Q: The target is a YlxR domain-containing protein from Bacillota: MKEKPLRLDCVNNIRKEKDSLLRIVLTPSGTVEVDPTGKMNGRGAYLTPDTQTLEKAIKTKRLEKTLGVVIDEKVYQKIRRYLVD

The starting binder is a nanobody: DVQLVESGGGLVNPGGSLRLSCAASGRTFSTYLMGWFRQAPGKEREFVVAISSRGKTLDAVSLEGRFTISRDNAKNTVYLQINSLRPEDTAVYYCASTDRRRGFLTPVPEHYAYWGQGTLVTVSS

Where do they meet?

A: The structures and binding effects described here are all computed, not measured. Numbering runs sequentially along each chain, without an antibody scheme. The nanobody's CDR2 loop lies against the target's C-terminal stretch, Arg80 to Asp85. Its CDR3 loop covers target Asp19 to Leu22, Pro36, Thr37, Pro49 and Tyr82.

Q: What happens when the binder takes Arg54Asn and His111Met?

A: Predicted binding is greatly reduced. In CDR2, Arg54 rests against target Asp85, whereas Asn54 hydrogen-bonds to the backbone of target Val84. In CDR3, Met111 loses histidine's faint contact with target Pro36. Binder Ser52 also loses its hydrogen bond to Val84, and binder Phe104 slips off target Leu21 and Pro36, suggesting that both loops are disturbed.

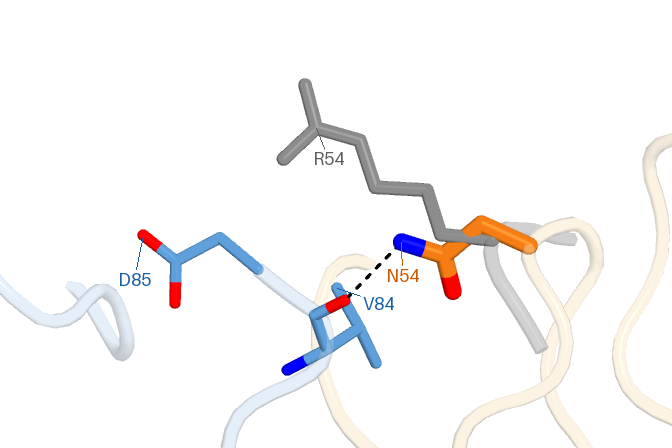
Arg54Asn beside target Val84 and Asp85, with the old side chain gray, the new one orange and target residues blue. Each close-up shows one of several predicted models, with close polar atoms joined by dashes; the text follows the consensus of the predictions, so the two can differ.

Q: And Ser52Arg with Gly103Ala?

A: That design scores far below the start. Ser52 in CDR2 touches target Val84 and bonds to its backbone, while Gly103 in CDR3 grazes target Ser20, Pro49 and Val84. The variant cannot be placed reliably, so crowding by the long arginine is only a guess.

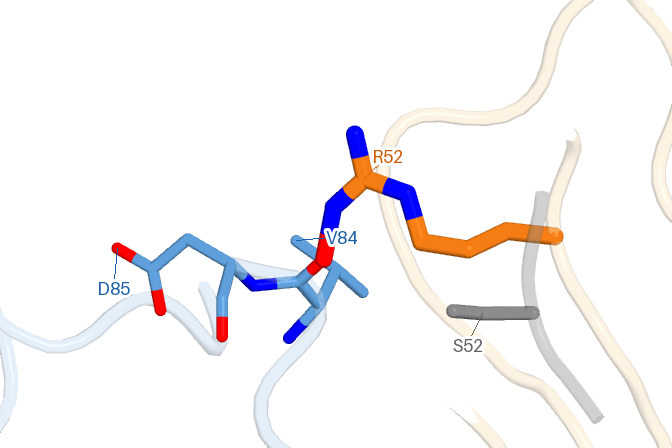
Ser52Arg near target Val84 and Asp85.

Q: How does Leu58Gly with Gly103Glu fare?

A: It is strongly disfavored by the calculation, and its pose is uncertain. Leu58 in CDR2 lies against target Arg81 and Tyr82, and glycine has no side chain to fill that space. Binder Glu103 might also bring an unwelcome negative charge toward target Asp19.

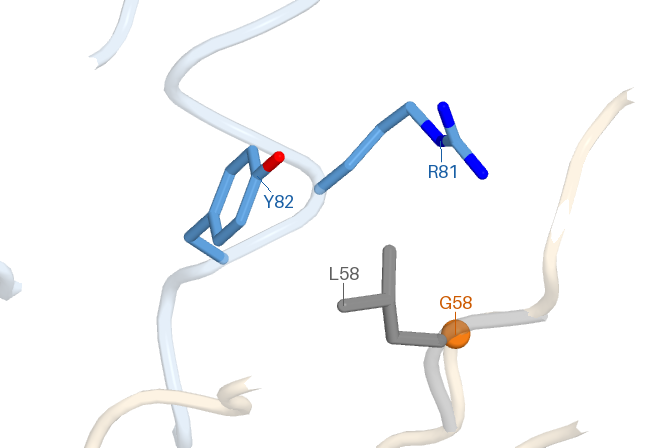
Leu58Gly, overlaid on the earlier pose, with target Arg81 and Tyr82.

Q: What about Lys56Gln and Asp59Pro, both in CDR2?

A: The design is predicted to bind worse. Lys56 hydrogen-bonds to the target backbone at Arg80 and Leu83; Gln56 keeps only the Leu83 bond. Asp59 holds target Arg81 through a salt bridge and a backbone hydrogen bond, and proline, lacking both charge and an amide hydrogen, makes neither. Binder Arg54 gains a bond to target Asp85, but Ser52 loses its own to target Val84.

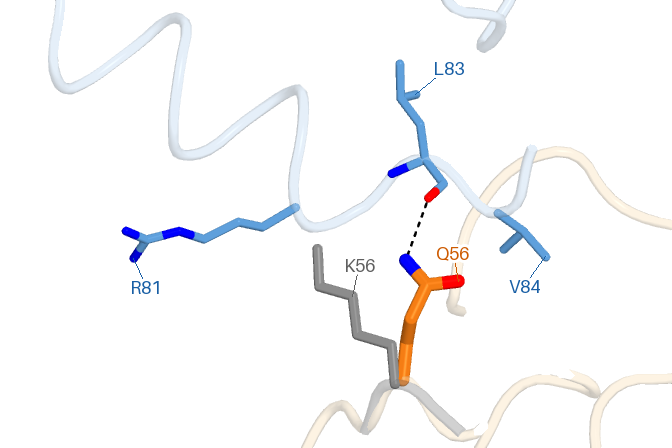
Lys56Gln with target Arg81, Leu83 and Val84, the old binder overlaid on the new pose.

Q: Suppose the edits are Leu58Trp and Asp59Asn?

A: Predicted binding is sharply reduced, with no dependable pose to inspect. Asparagine lacks the charge for the salt bridge to target Arg81, and tryptophan may be too large for leucine's place beside target Tyr82.

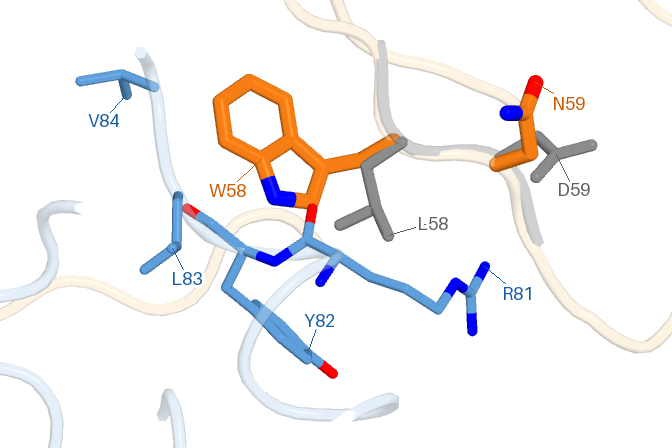
Leu58Trp and Asp59Asn, overlaid on the earlier pose, with target Arg81 to Val84.

Q: What do Gly103Tyr and Phe104Tyr do in CDR3?

A: They are predicted to destabilize the complex substantially. Phe104 sits among target Leu21, Leu22, Pro36, Pro49 and Tyr82. Tyr104 keeps those neighbors and adds a hydrogen bond to the Pro36 backbone, while Tyr103 meets target Ser20. These contacts do not explain the loss, though burying a hydroxyl in a greasy pocket can be costly.

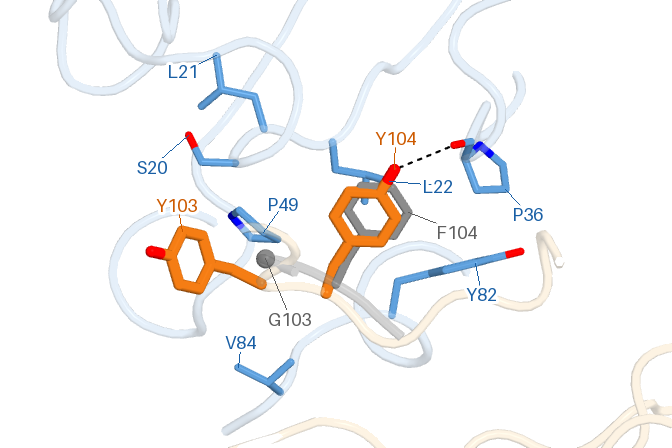
Gly103Tyr and Phe104Tyr among target Ser20, Leu22, Pro36, Pro49 and Tyr82.

Q: And Phe104Pro with Leu105Val?

A: This scores far below the start and yields no trustworthy pose. Leu105 in CDR3 leans on target Tyr82, and their backbones share a hydrogen bond. Proline removes the neighboring aromatic ring and, together with the beta-branched valine, could distort that backbone pairing.

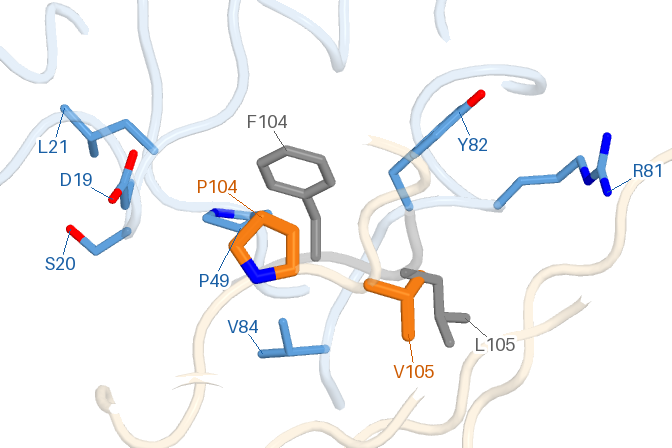
Phe104Pro and Leu105Val near target Leu21, Pro49 and Tyr82.

Q: How about Leu58His with Leu105Lys?

A: The calculation strongly disfavors them and leaves the binder's position unresolved. Both leucines touch target Tyr82, so polar or charged replacements probably deprive its ring of hydrophobic cover.

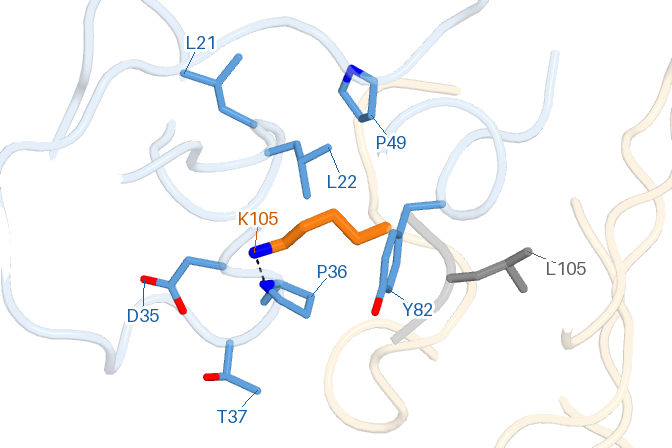
Leu105Lys near target Pro36, Thr37 and Tyr82.

Q: What comes of Ser52Ala and Gly103Pro?

A: Predicted binding is improved, and this design becomes the running best. Ala52 stays against target Val84 without serine's hydrogen bond, and Pro103 settles onto target Ser20, which glycine only brushes. Binder Arg54 and Phe104 lose contact with target Asp85 and Leu21, respectively. Proline may stiffen CDR3 in a useful shape, but neither edit is tested alone.

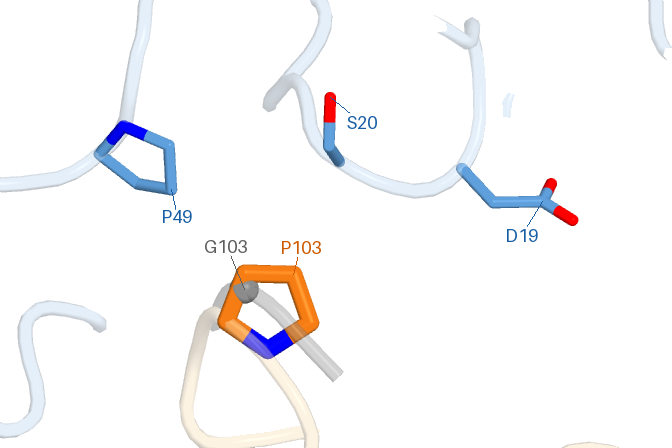
Gly103Pro beside target Asp19, Ser20 and Pro49.

Q: From there, what about Arg102Ala and Phe104Glu?

A: The design is predicted to bind much worse, and its new contacts cannot be read reliably. In the running best, Arg102 of CDR3 only skims target Val84, while Phe104 fills the hydrophobic pocket. Putting a carboxylate there seems the likelier problem.

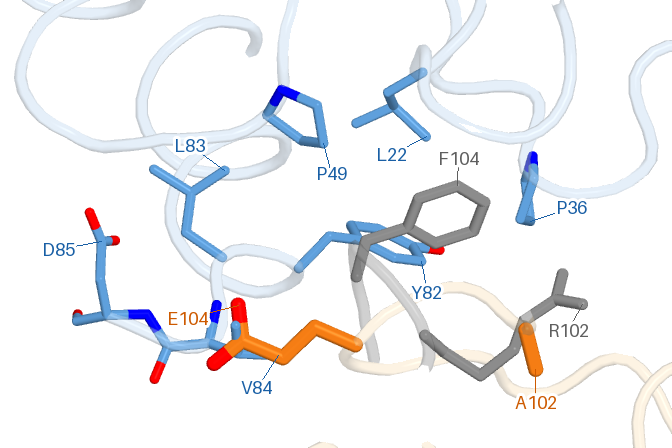
Arg102Ala and Phe104Glu, overlaid on the earlier pose, with target Leu22, Pro36, Pro49, Tyr82 and Val84.

Q: And Leu58Asp with Arg100Asn?

A: That scores far below the running best. Asp58 forms a salt bridge with target Arg81 but gives up leucine's contact with target Tyr82. In CDR3, Asn100 loses arginine's salt bridge to target Asp19. Binder Arg102 takes over that bridge, while Arg101 replaces Arg100 near the like-charged target Lys4. The new charge pairs apparently cannot repay what is lost.

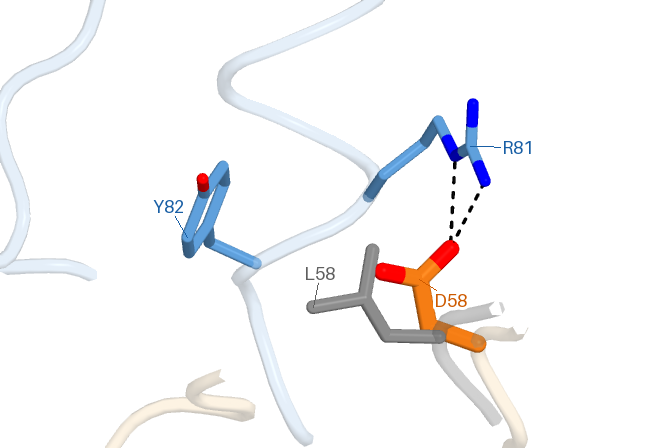
Leu58Asp beside target Arg81 and Tyr82.

Q: What is the effect of Lys56Arg and Thr57Ser?

A: They are predicted to stabilize the complex, and both carry forward. Arg56 keeps the hydrogen bonds to the target backbone at Arg80 and Leu83, and its packing shifts from target Arg81 and Leu83 to Leu83, Val84 and Asp85. Its broad, positive guanidinium may suit this acidic chain end. Binder residue 57 only grazes Arg81 either way, though its share cannot be separated.

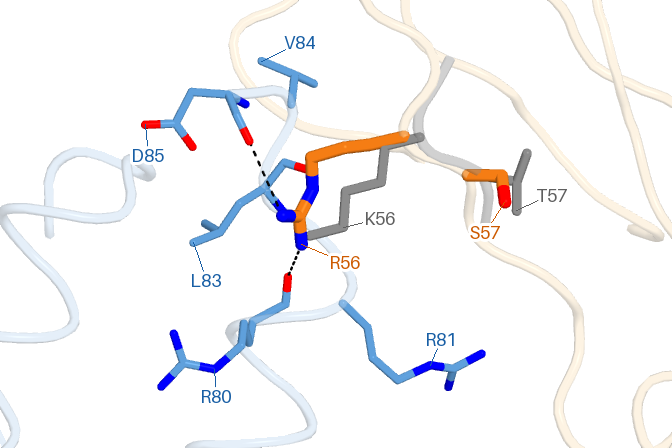
Lys56Arg and Thr57Ser with target Arg80, Arg81 and Leu83 to Asp85.

Q: What if those positions then take Arg56Tyr and Ser57Gln?

A: Predicted binding is greatly reduced, and no clear pose emerges. Tyrosine has neither arginine's charge nor its array of hydrogen-bond donors, so it probably cannot bridge the same target backbone groups.

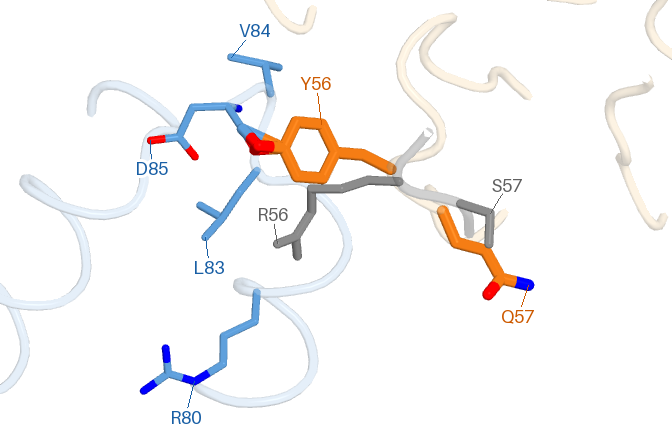
Arg56Tyr and Ser57Gln near target Arg80 and Leu83 to Asp85.

Q: How do Ser57Glu and Phe104Leu compare?

A: They score far below the running best, with the binder's placement in doubt. Leucine is hydrophobic but may not span the pocket as the flat Phe104 ring does. The new charge at binder position 57, on the edge of the interface, could also contribute.

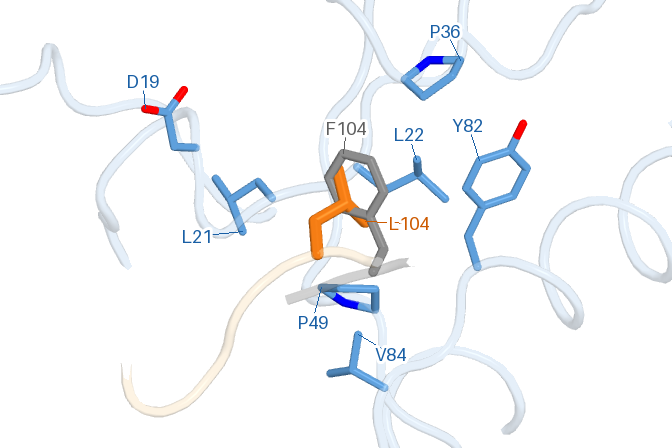
Phe104Leu among target Leu22, Pro36, Pro49 and Tyr82.

Q: And Leu58Tyr with Asp59Glu?

A: The pair is heavily disfavored by the calculation, and its geometry is unreliable. Both side chains grow, which may spoil the fit against target Arg81 and Tyr82 even though the negative charge remains.

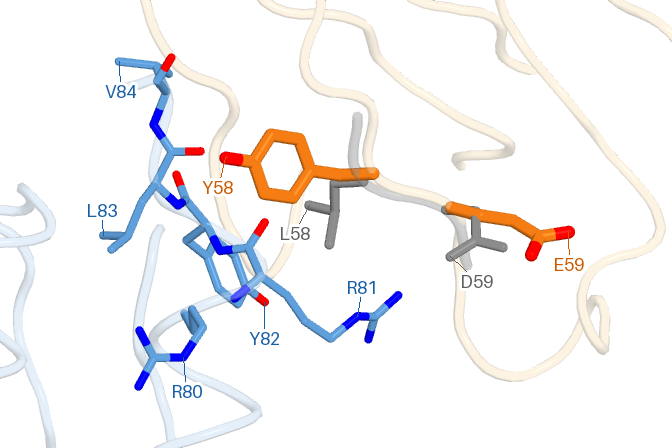
Leu58Tyr and Asp59Glu, overlaid on the earlier pose, with target Arg80 to Val84.

Q: What about Ala52Pro and Arg56Phe?

A: This design is predicted to bind much worse and has no settled pose. A phenyl ring cannot donate arginine's hydrogen bonds to target Arg80 and Leu83, and proline may bend CDR2 where alanine meets target Val84.

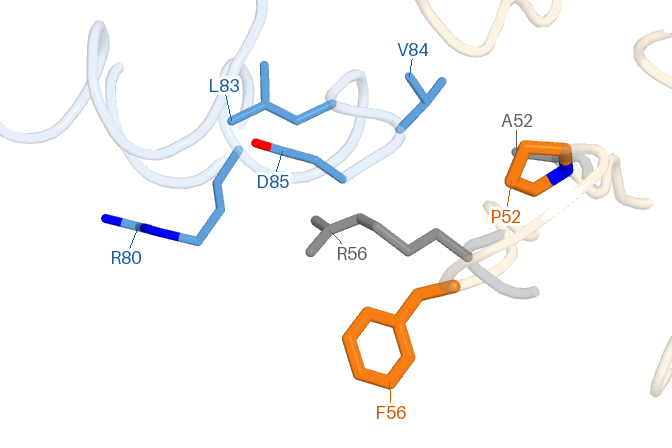
Ala52Pro and Arg56Phe near target Arg80 and Leu83 to Asp85.

Q: What happens with Leu58Gly and Leu105Phe?

A: They are predicted to destabilize the complex greatly. Phe105 keeps leucine's contacts with target Tyr82 and also reaches target Leu83 and Val84, but Gly58 leaves the interface. Although binder Val61 now meets target Arg81, binder Arg56 loses its bond to target Arg80 and its packing against Leu83. Bulk added in CDR3 does not seem to replace bulk removed from CDR2.

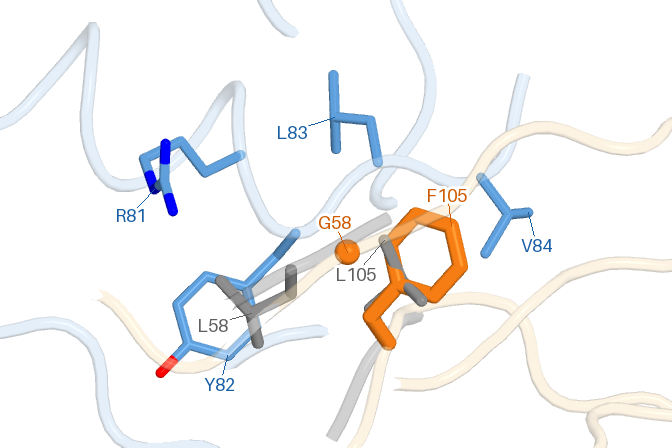
Leu58Gly and Leu105Phe with target Arg81 to Val84.

Q: And Thr31Asp with Ser53Pro?

A: This design scores above the running best and replaces it. Neither position 31 in CDR1 nor position 53 in CDR2 makes lasting contact with the target, before or after, so contacts do not explain the gain. Effects on loop shape or overall charge are possible.

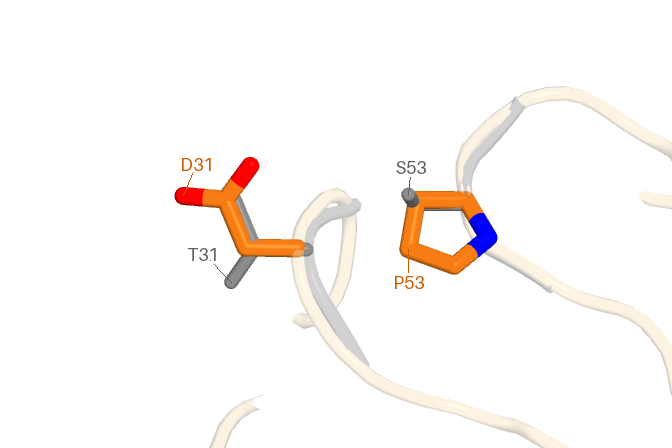
Thr31Asp and Ser53Pro, with no target residue close enough to draw.

Q: How does Leu58Phe with Asp59Glu fare?

A: Predicted binding is reduced. Phe58 still lies against target Arg81 and Tyr82, and Glu59 keeps the backbone hydrogen bond to Arg81, but the salt bridge disappears. Glutamate's extra methylene may carry the charge out of position, though the larger ring could also matter.

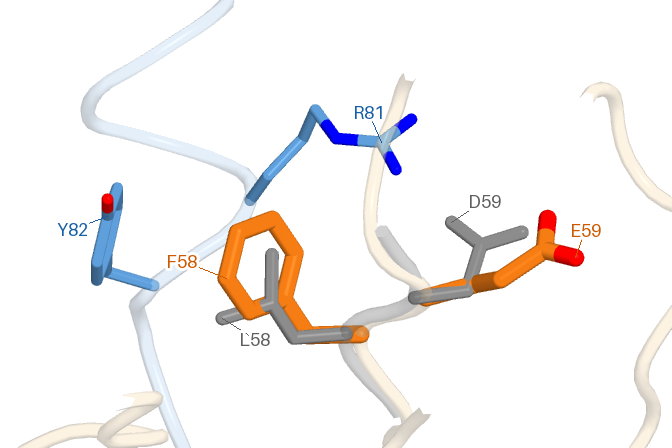
Leu58Phe and Asp59Glu beside target Arg81 and Tyr82.

Q: Which design is best overall?

A: The one carrying Thr31Asp, Ser52Ala, Ser53Pro, Lys56Arg, Thr57Ser and Gly103Pro. It is predicted to bind far better than the start, with a confidently modelled interface. Its sequence is: DVQLVESGGGLVNPGGSLRLSCAASGRTFSDYLMGWFRQAPGKEREFVVAIAPRGRSLDAVSLEGRFTISRDNAKNTVYLQINSLRPEDTAVYYCASTDRRRPFLTPVPEHYAYWGQGTLVTVSS

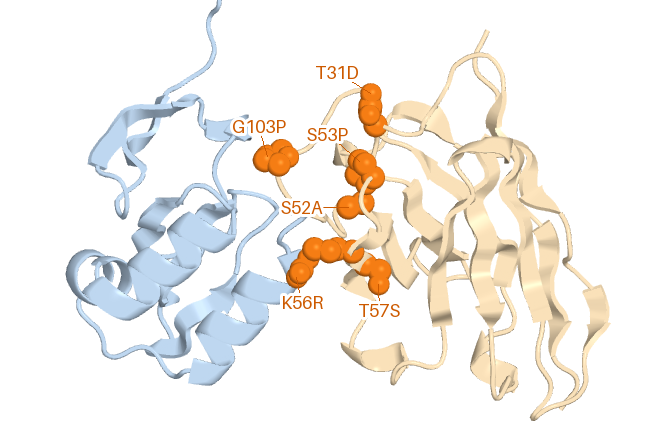
The final complex, with the target pale blue, the binder pale orange and the changed side chains as orange spheres.

Q: So what does this target want from a binder?

A: In CDR3, the predictions favor Phe104 in the hydrophobic pocket of target Leu22, Pro36, Pro49 and Tyr82, with Leu105 paired to the Tyr82 backbone. Around them, binder Pro103 covers target Ser20 and Pro49, binder Pro107 and Val108 cover target Pro36, and binder Arg100 pairs with target Asp19.

In CDR2, they favor a small residue at 52 against target Val84, a positive hydrogen-bond donor such as Arg56 for the target's backbone, Leu58 against target Arg81 and Tyr82, and Asp59 for the Arg81 salt bridge.

The predictions argue against aromatic residues at binder position 56, charge in the hydrophobic pocket, and changes of size or polarity at 58, 59, 104 and 105. Even conservative replacements at those positions appear only in disfavored designs, although with edits always paired, each single preference remains an inference.